# Reshaping a nanobody against primosomal replication protein N

The target, bacterial primosomal replication protein N: MDLLATLTQQLAELKRRAQQIDRQQHSGKPQHWFDSALFSCRSAELSDYVAEAQRNLAHLQQNRLTTTAQQRLVRHLSEQTAALTRAFRNVDTRQKTTSKAKVKALVQRVSASSQQLYQQLSEVQQFERRLLDMIALASRDNSAEAVARTLALHARLGRCRRALSDLELQIQQLEQRGA

The starting nanobody (VHH): QVQLVETGGGLVQPGGSLRLSCTASGFVFYLYNMRWVRQAPGKGLEWLSGIDSDGGTTTYADSVKGRFTISRDNAKNTLYLQMNSLQPDDTAVYFCAATPDLGFIGEVNFGDIQYWGQGTQVTVSS

Co-folded model of the target and the binder:
Amino acid sequence: MDLLATLTQQLAELKRRAQQIDRQQHSGKPQHWFDSALFSCRSAELSDYVAEAQRNLAHLQQNRLTTTAQQRLVRHLSEQTAALTRAFRNVDTRQKTTSKAKVKALVQRVSASSQQLYQQLSEVQQFERRLLDMIALASRDNSAEAVARTLALHARLGRCRRALSDLELQIQQLEQRGA
Amino acid sequence: QVQLVETGGGLVQPGGSLRLSCTASGFVFYLYNMRWVRQAPGKGLEWLSGIDSDGGTTTYADSVKGRFTISRDNAKNTLYLQMNSLQPDDTAVYFCAATPDLGFIGEVNFGDIQYWGQGTQVTVSS
């Protein structure tokens, strides 16, 4: 799974959720949802901020950028996506008490546990990929500080891979029980 | 469902102490750096402290250094903040926050925080 495919999926989901929130909660008192360095948009509508991130993703997909410019835009887009996710989660938290009636799907707890394990697996796989990219970049520099940083990154990668193995085993065990 | 749930807030007199807890579920806690962030009434978010995923390294904002202590217990999926010598200016909603452990535990752009708690109120008043 590459970064562009992950961001495309994340932004599409964020777009749908932002549109729902915008329809339900129109009183946008925040003039600046986000740091102005992160978004050039100024709107009460969360969907406008997602649209800015989607335009940046489209620019990446055109593949007209130098490697350096591409890396900068990828970092910027990742920061935008993370900020949108936090704002979206905060709104969901406020709505959590009003959506309690949907909890009647409690019979799906085993299924929800399996879905949570798959979600965790996907996130840890993303961490693994990010750590590998950082190791590749750090290994270009052979200074003592860069070597120490690269070793620390490898230690984090090891913990990440152990977590992947543990999650895969948990998923396998759950699915073999017929859940 | 990812959850970070803060507890331990409340009303305390100046000079008093509180210990906040943040219990995590739904993600692999020992892969994450954790932070405490607060928001005073009418103010923006303020980063207070960070701790790496294994608890070996901690950092603090100057405003709380020496008074606050961050710690974690990975076996219990819990983050702690011990707050001593509390003053009225410490009145705020306190949040725990999680980022993947990529090596940095200091102040970050708050949009880079992957998971937030709902917050717990701390009020320091006579």
């Amino acid at each position: 799974m590459d970064l562009l495919a992950t961001l495309t999926q994340q932004l599409a989901e964020l777009k749908r959720r932002a549109q729902q929130i915008d329809r339900q909660q129109h009183s946008g008192k925040p003039q600046h949802w986000f740091d102005s360095a992160l978004f050039s948009c100024r709107s009460a509508e969360l969907s406008d901020y997602v649209a800015e991130a989607q335009r940046n993703l489209a620019h990446l997909q055109q593949n007209r950028l130098t490697t350096t410019a591409q890396q900068r835009l990828v970092r910027h887009l990742s920061e935008q996506t993370a900020a949108l996710t936090r704002a979206f989660r905060n709104v969901d938290t406020r709505q959590k008490t009003t959506s309690k009636a949907k909890v009647k799907a409690l019979v799906q707890r085993v299924s929800a546990s399996s879905q949570q394990l798959y979600q965790q697996l996907s996130e840890v796989q993303q961490f693994e990929r990010r750590l590998l990219d950082m190791i590749a970049l750090a290994s270009r520099d052979n200074s003592a500080e860069a070597v120490a940083r690269t070793l620390a990154l490898h230690a984090r990668l090891g913990r990440c891979r152990r977590a992947l193995s543990d999650l895969e085993l948990q998923i396998q065990q759950l699915e073999q029980r017929g859940a | 469902q990812v959850q970070l749930v803060e507890t331990g807030g409340g009303l305390v007199q100046p000079g008093g102490s509180l210990r906040l807890s943040c219990t995590a579920s739904g993600f692999v806690f020992y892969l994450y750096n954790m932070r405490w962030v607060r928001q005073a009434p009418g103010k923006g978010l303020e980063w207070l402290s960070g701790i790496d995923s294994d608890g070996g390294t901690t950092t603090y904002a100057d405003s709380v250094k020496g008074r606050f202590t961050i710690s974690r217990d990975n076996a219990k999926n819990t983050l702690y903040l011990q707050m001593n010598s509390l003053q009225p200016d410490d009145t705020a909603v306190y949040f725990c926050a999680a980022t993947p452990d990529l090596g940095f535990i200091g102040e970050v752009n708050f949009g880079d925080i992957q998971y937030w708690g709902q917050g717990t109120q701390v009020t320091v008043s006579s």

The site lay on target helices, where hydrophobic Val124, Phe127, Leu131 and Met134 sat alongside charged Glu123, Arg156 and Arg159. The binder met them with its CDR1 and CDR3 loops. Numbering is sequential along each chain and follows no antibody scheme.

All structures and outcomes here were computed, with a prediction rather than an assay deciding each comparison. Each variant was built from, and compared with, the best design so far.

## CDR1 and CDR3 along the helices

The first variant combined Phe27His in CDR1 with Asp112His in CDR3. Phe27 had grazed target Gln120, and Asp112 had no lasting contact. After these replacements, predicted affinity was lower. The variant could not be placed reliably, and such sparse original contacts did not explain the loss.

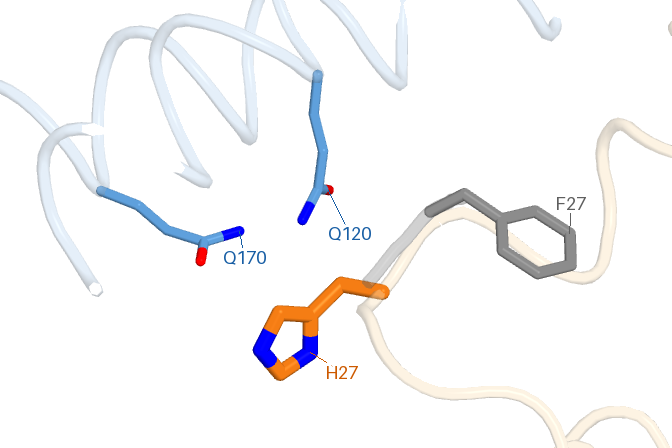
Phe27His overlaid on the earlier pose, with the old side chain gray, the new one orange, and target Gln120 and Gln170 blue. In every panel, a dashed line is a polar contact in that particular model; the text goes by what most predictions agree on, which may be fewer bonds.

Pro100Ala changed a CDR3 residue resting on target Phe127, while Asn109Asp changed one without a steady partner. Carrying both, the binder was predicted to be much weaker than the starting design. No dependable pose emerged. Proline may have helped shape the loop, but its effect was not isolated.

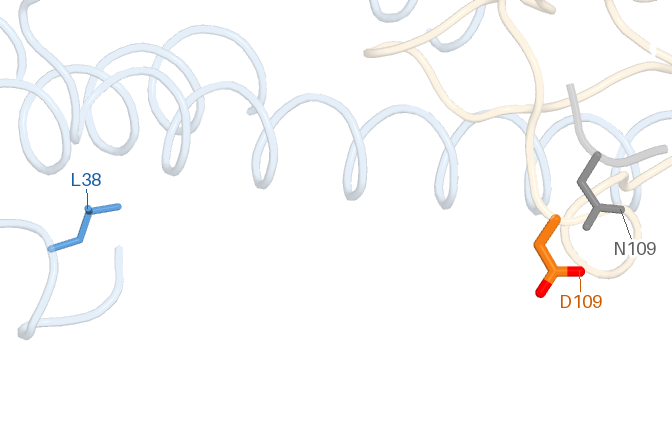
Asn109Asp near target Leu38.

Leu102Pro and Tyr115His altered CDR3 residues that had, respectively, touched target Leu131 and Met134 and hydrogen-bonded to target Glu123. Modelled binding went sharply down, and the binder's position became uncertain. Proline might have distorted the backbone, or the shorter histidine might have fallen short of the glutamate.

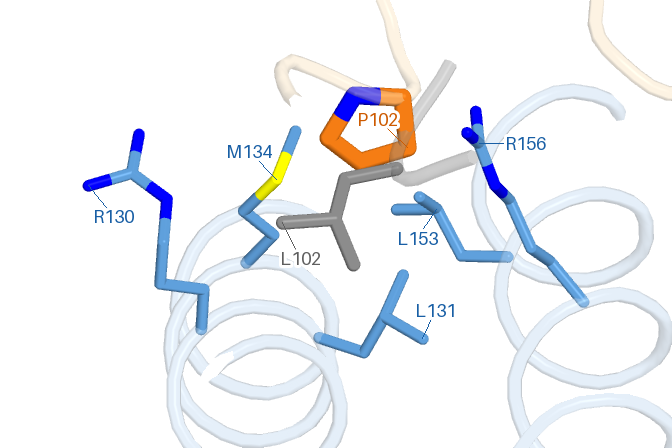
Leu102Pro beside target Leu131, Met134 and Arg156.

Asn109Met, at a position lacking steady contact, came with Tyr115Glu, at the hydrogen bond to target Glu123. Afterwards, predicted affinity was lower. The model settled on no clear arrangement, though repulsion between the two glutamates was a plausible cause.

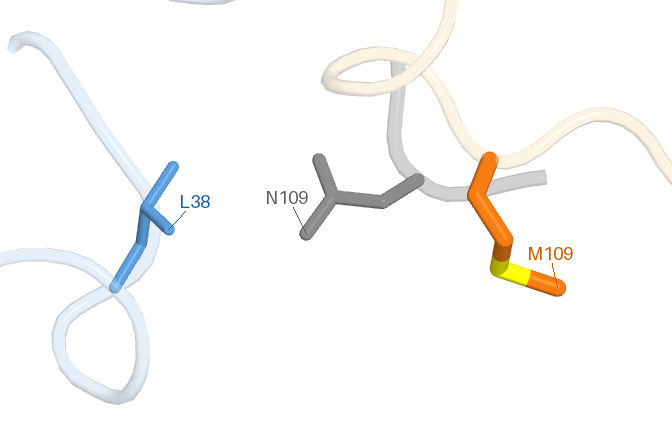
Asn109Met overlaid on the earlier pose near target Leu38.

Gly26Glu, Leu31Ile, Asp101Glu and Gly111Arg came together. Gly26's backbone had hydrogen-bonded to target Gln120, and Leu31 had nestled among target Val124, Arg159, Cys160 and Ala163. Asp101 had formed salt bridges with target Arg156 and Arg159, while Gly111 had no regular partner. This binder was expected to be far weaker. Without a trustworthy pose, no single replacement could be blamed.

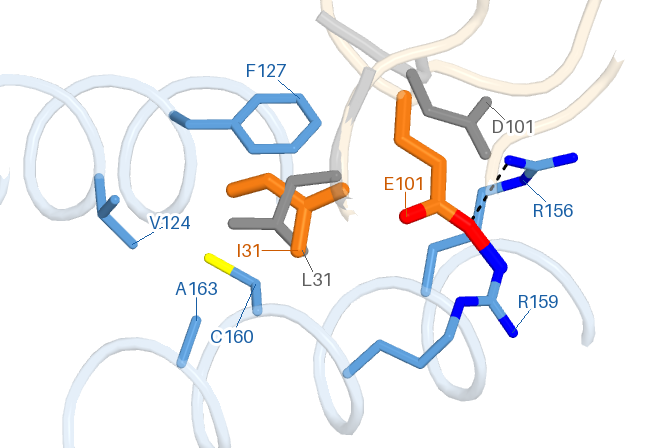
Leu31Ile and Asp101Glu among target Val124, Phe127, Arg156 and Arg159.

The next variant joined Phe27Asp, Val28Glu, Tyr30Phe and Leu102Met. Phe27 and Val28 had brushed target Gln120, with Val28 also skimming target Val124, Ala163 and Leu167. Tyr30 had rested on target Ala163, and Leu102 on target Leu131 and Met134. Computed binding fell steeply, so the starting design remained the best so far. The pose was unresolved, but two new acids may have suited this partly nonpolar surface poorly.

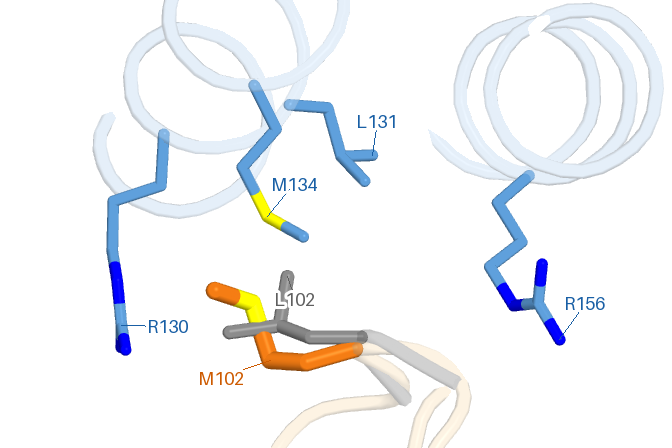
Leu102Met overlaid on the earlier pose beside target Leu131 and Met134.

## Around the target's Glu123, Arg156 and Arg159

Asp54Glu lengthened a CDR2 residue with no stable contact, and Tyr115Arg replaced the hydrogen-bond partner of target Glu123. After these replacements, predicted affinity was higher, and this became the best design so far. In a shifted pose, Glu54 lay against target Arg159 and formed a salt bridge with it, while Arg115 formed another with target Glu123. Either charge pair could have supplied the gain.

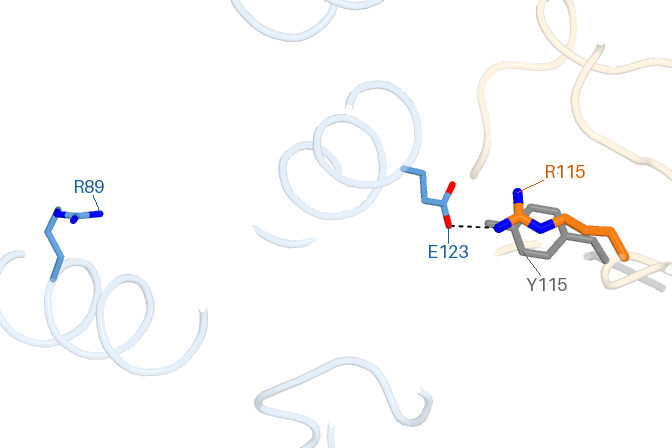
Tyr115Arg with target Arg89 and Glu123.

Tyr30Phe removed a hydroxyl from the ring on target Ala163, and Asp101Phe removed the acid bridging target Arg156 and Arg159. Carrying both, the binder was predicted to be much weaker than the best design so far. It had no reliable placement, and the lost charge seemed the likelier cause.

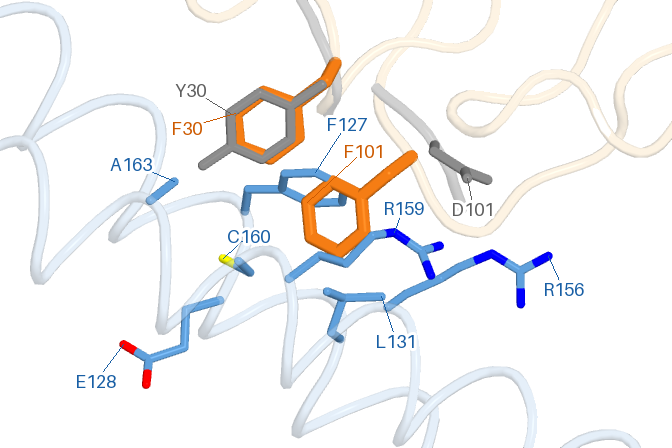
Tyr30Phe and Asp101Phe overlaid on the earlier pose near target Arg156, Arg159 and Ala163.

Asp101Leu alone exchanged that bridging acid for a nonpolar side chain of similar shape. Predicted binding dropped heavily, leaving no convincing pose. Shape was apparently insufficient: the target's arginines probably needed a negative partner here.

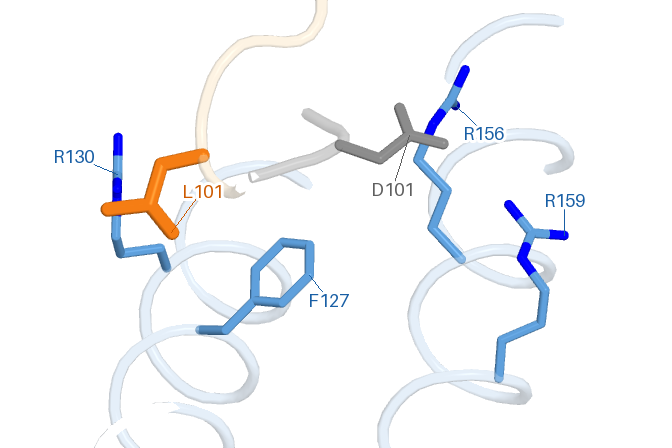
Asp101Leu overlaid on the earlier pose beside target Arg156 and Arg159.

Asp52Gly and Pro100Ala accompanied the reversions Glu54Asp and Arg115Tyr. Asp52 in CDR2 had no steady contact, Pro100 had touched target Phe127, and the other two had held the recently gained salt bridges. After these changes, computed affinity was lower. The pose moved: Ala100 still met target Phe127, and Tyr115 hydrogen-bonded to target Glu123. Asp54 only grazed target Arg159, which gained a hydrogen bond with binder Ser53. Losing the salt bridges may have outweighed that addition.

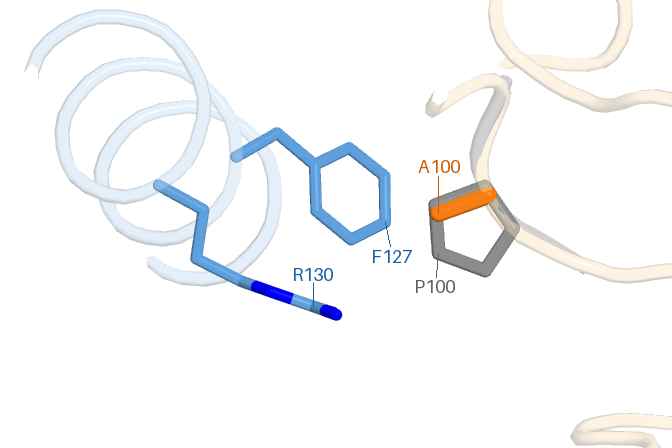
Pro100Ala beside target Phe127 and Arg130.

## The patch around the target's Phe127

Tyr32Phe in CDR1 was combined with Leu102Tyr, Phe104Asp and Arg115Tyr in CDR3. Tyr32 had skimmed target Glu123, with which Arg115 had paired. Leu102 had covered target Phe127, Leu131 and Met134, and Phe104 had no persistent contact. With these replacements, the binder was predicted to be stronger and became the best design so far.

The pose shifted, bringing Phe32 against target Glu123 and Phe127, and Tyr102 against target Arg130, Leu131 and Met134. Binder Gln114 and Tyr115 hydrogen-bonded to target Glu123, while Asp104 stayed unengaged. Closer aromatic packing may have helped, although the replacements were not separated.

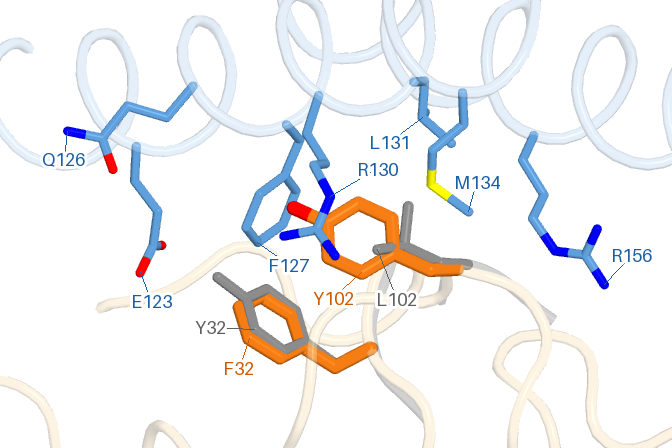
Leu102Tyr and Tyr32Phe near target Glu123, Phe127, Arg130 and Met134, with the old binder overlaid on the new pose.

Phe32Tyr returned a hydroxyl to the ring against target Glu123 and Phe127, and Asn109Pro changed a residue without firm contact. Modelled binding went down. In an altered pose, Tyr32 merely brushed target Glu123 and binder Tyr115 lost its packing there, although Tyr102 reached target Phe127. The hydroxyl may have fitted poorly, or proline may have strained CDR3.

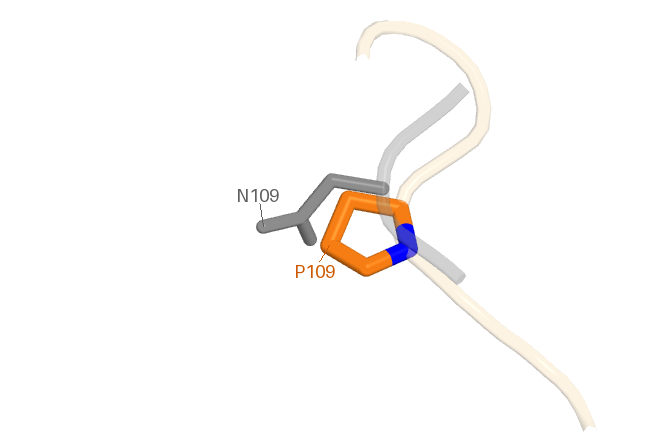
Asn109Pro, with no target residue near enough to draw.

Glu54Asp, Pro100Ala, Tyr102Leu and Asp112Gly followed. Glu54 had paired with target Arg159, Pro100 had met target Phe127, and Tyr102 had spanned target Arg130, Leu131 and Met134. Asp112 had no steady partner. After these replacements, predicted affinity was much lower. Yet those contacts survived a shift in pose, and the backbones of Leu102 and Gly26 gained hydrogen bonds to target Arg156 and Gln120, respectively. The contacts did not explain this result.

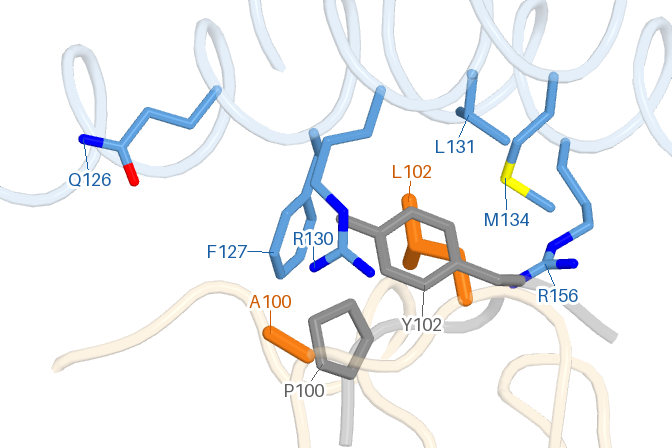
Tyr102Leu and Pro100Ala among target Phe127, Arg130, Leu131 and Met134.

Pro100Tyr alone replaced the proline lying on target Phe127. Carrying it, the binder was expected to be stronger, and it became the best design so far. Tyr100 pressed against target Phe127 and Glu123 and hydrogen-bonded to the latter. Binder Tyr102 took over from Phe32 in touching target Phe127, and Tyr115 traded packing against target Glu123 for a hydrogen bond to target Gln120. Tyrosine probably suited this spot by offering a ring to the aromatic neighbour and a hydroxyl to the acidic one.

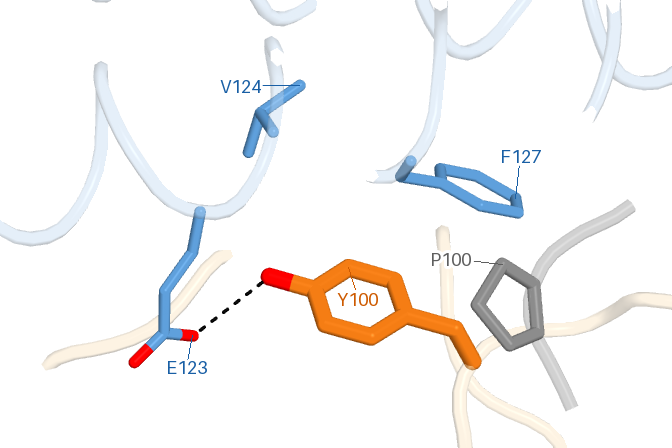
Pro100Tyr with target Glu123, Val124 and Phe127.

## Beside the target's Arg159

Asp101Leu was made in this new background, again removing the salt bridges to target Arg156 and Arg159. Computed binding fell sharply, and the binder could not be positioned with confidence. The added aromatic contacts apparently could not substitute for the charge.

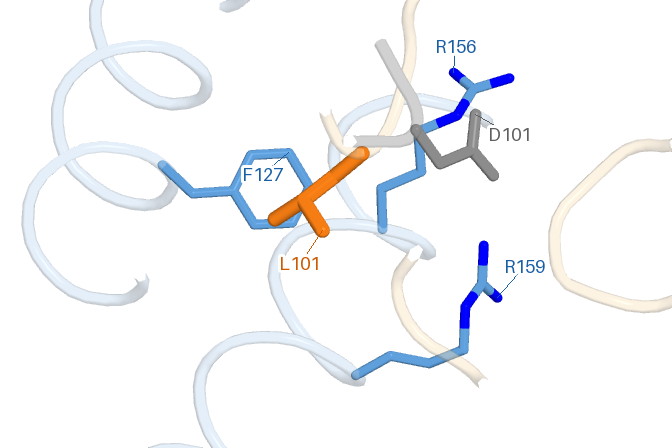
Asp101Leu overlaid on the earlier pose near target Phe127, Arg156 and Arg159.

Leu31Val shortened the CDR1 side chain lodged among target Val124, Phe127, Arg159 and Ala163. After this replacement, predicted affinity was lower. Val31 kept target Phe127 and Arg159 but lost the other two. Binder Gly26, Tyr30 and Ser53 gained hydrogen bonds, while Tyr115 lost its bond to target Gln120. Valine was probably too short to fill the hollow.

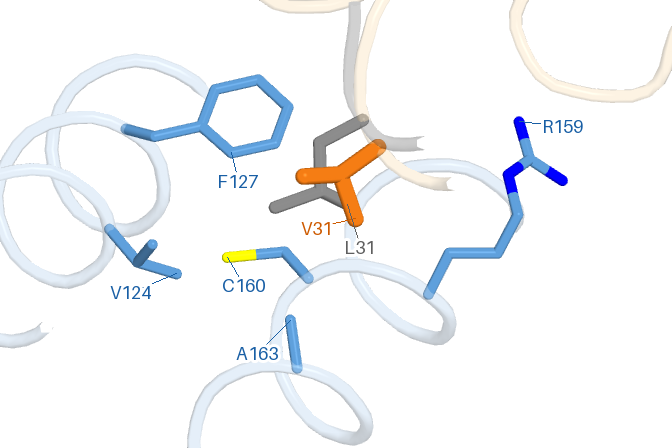
Leu31Val among target Val124, Phe127, Arg159 and Ala163.

## The whole interface

The best design overall was the Pro100Tyr variant, which also carried Tyr32Phe, Asp54Glu, Leu102Tyr and Phe104Asp. It was predicted to bind far better than the start, with a confidently modelled interface.

Its sequence: QVQLVETGGGLVQPGGSLRLSCTASGFVFYLFNMRWVRQAPGKGLEWLSGIDSEGGTTTYADSVKGRFTISRDNAKNTLYLQMNSLQPDDTAVYFCAATYDYGDIGEVNFGDIQYWGQGTQVTVSS

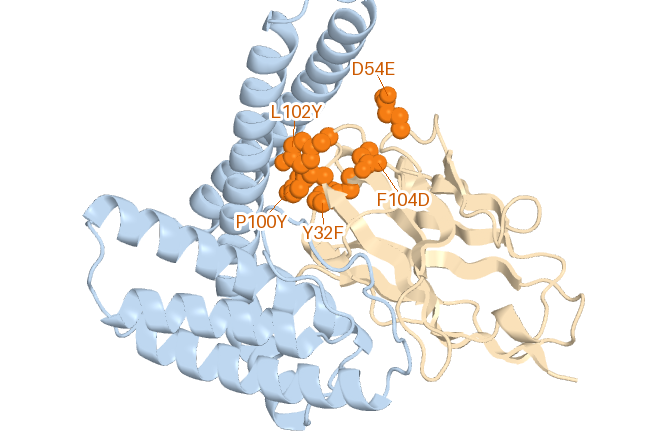
The final complex, with the target pale blue, the binder pale orange and side chains that differ from the start as orange spheres.

Beyond the main site, binder Asn109 lay against target Phe34 and Asp35. Binder Phe110 and Gly111 made backbone hydrogen bonds to the same target loop, and framework Leu45 touched target Trp33.

The predictions most clearly favored three binder residues, each tested alone: Asp101 for its charge against target Arg156 and Arg159, Leu31 for its nonpolar reach toward target Val124 and Ala163, and Tyr100 for engaging target Phe127 and Glu123 together. With support only from combined replacements, they also favored glutamate at binder position 54, phenylalanine at 32 and tyrosine at 102, with tyrosine or arginine at 115 facing target Glu123. They disfavored a hydrophobic residue at 101 and a shorter one at 31. Less certainly, they argued against alanine at 100, proline at 102, and acids at 27, 28 or 115.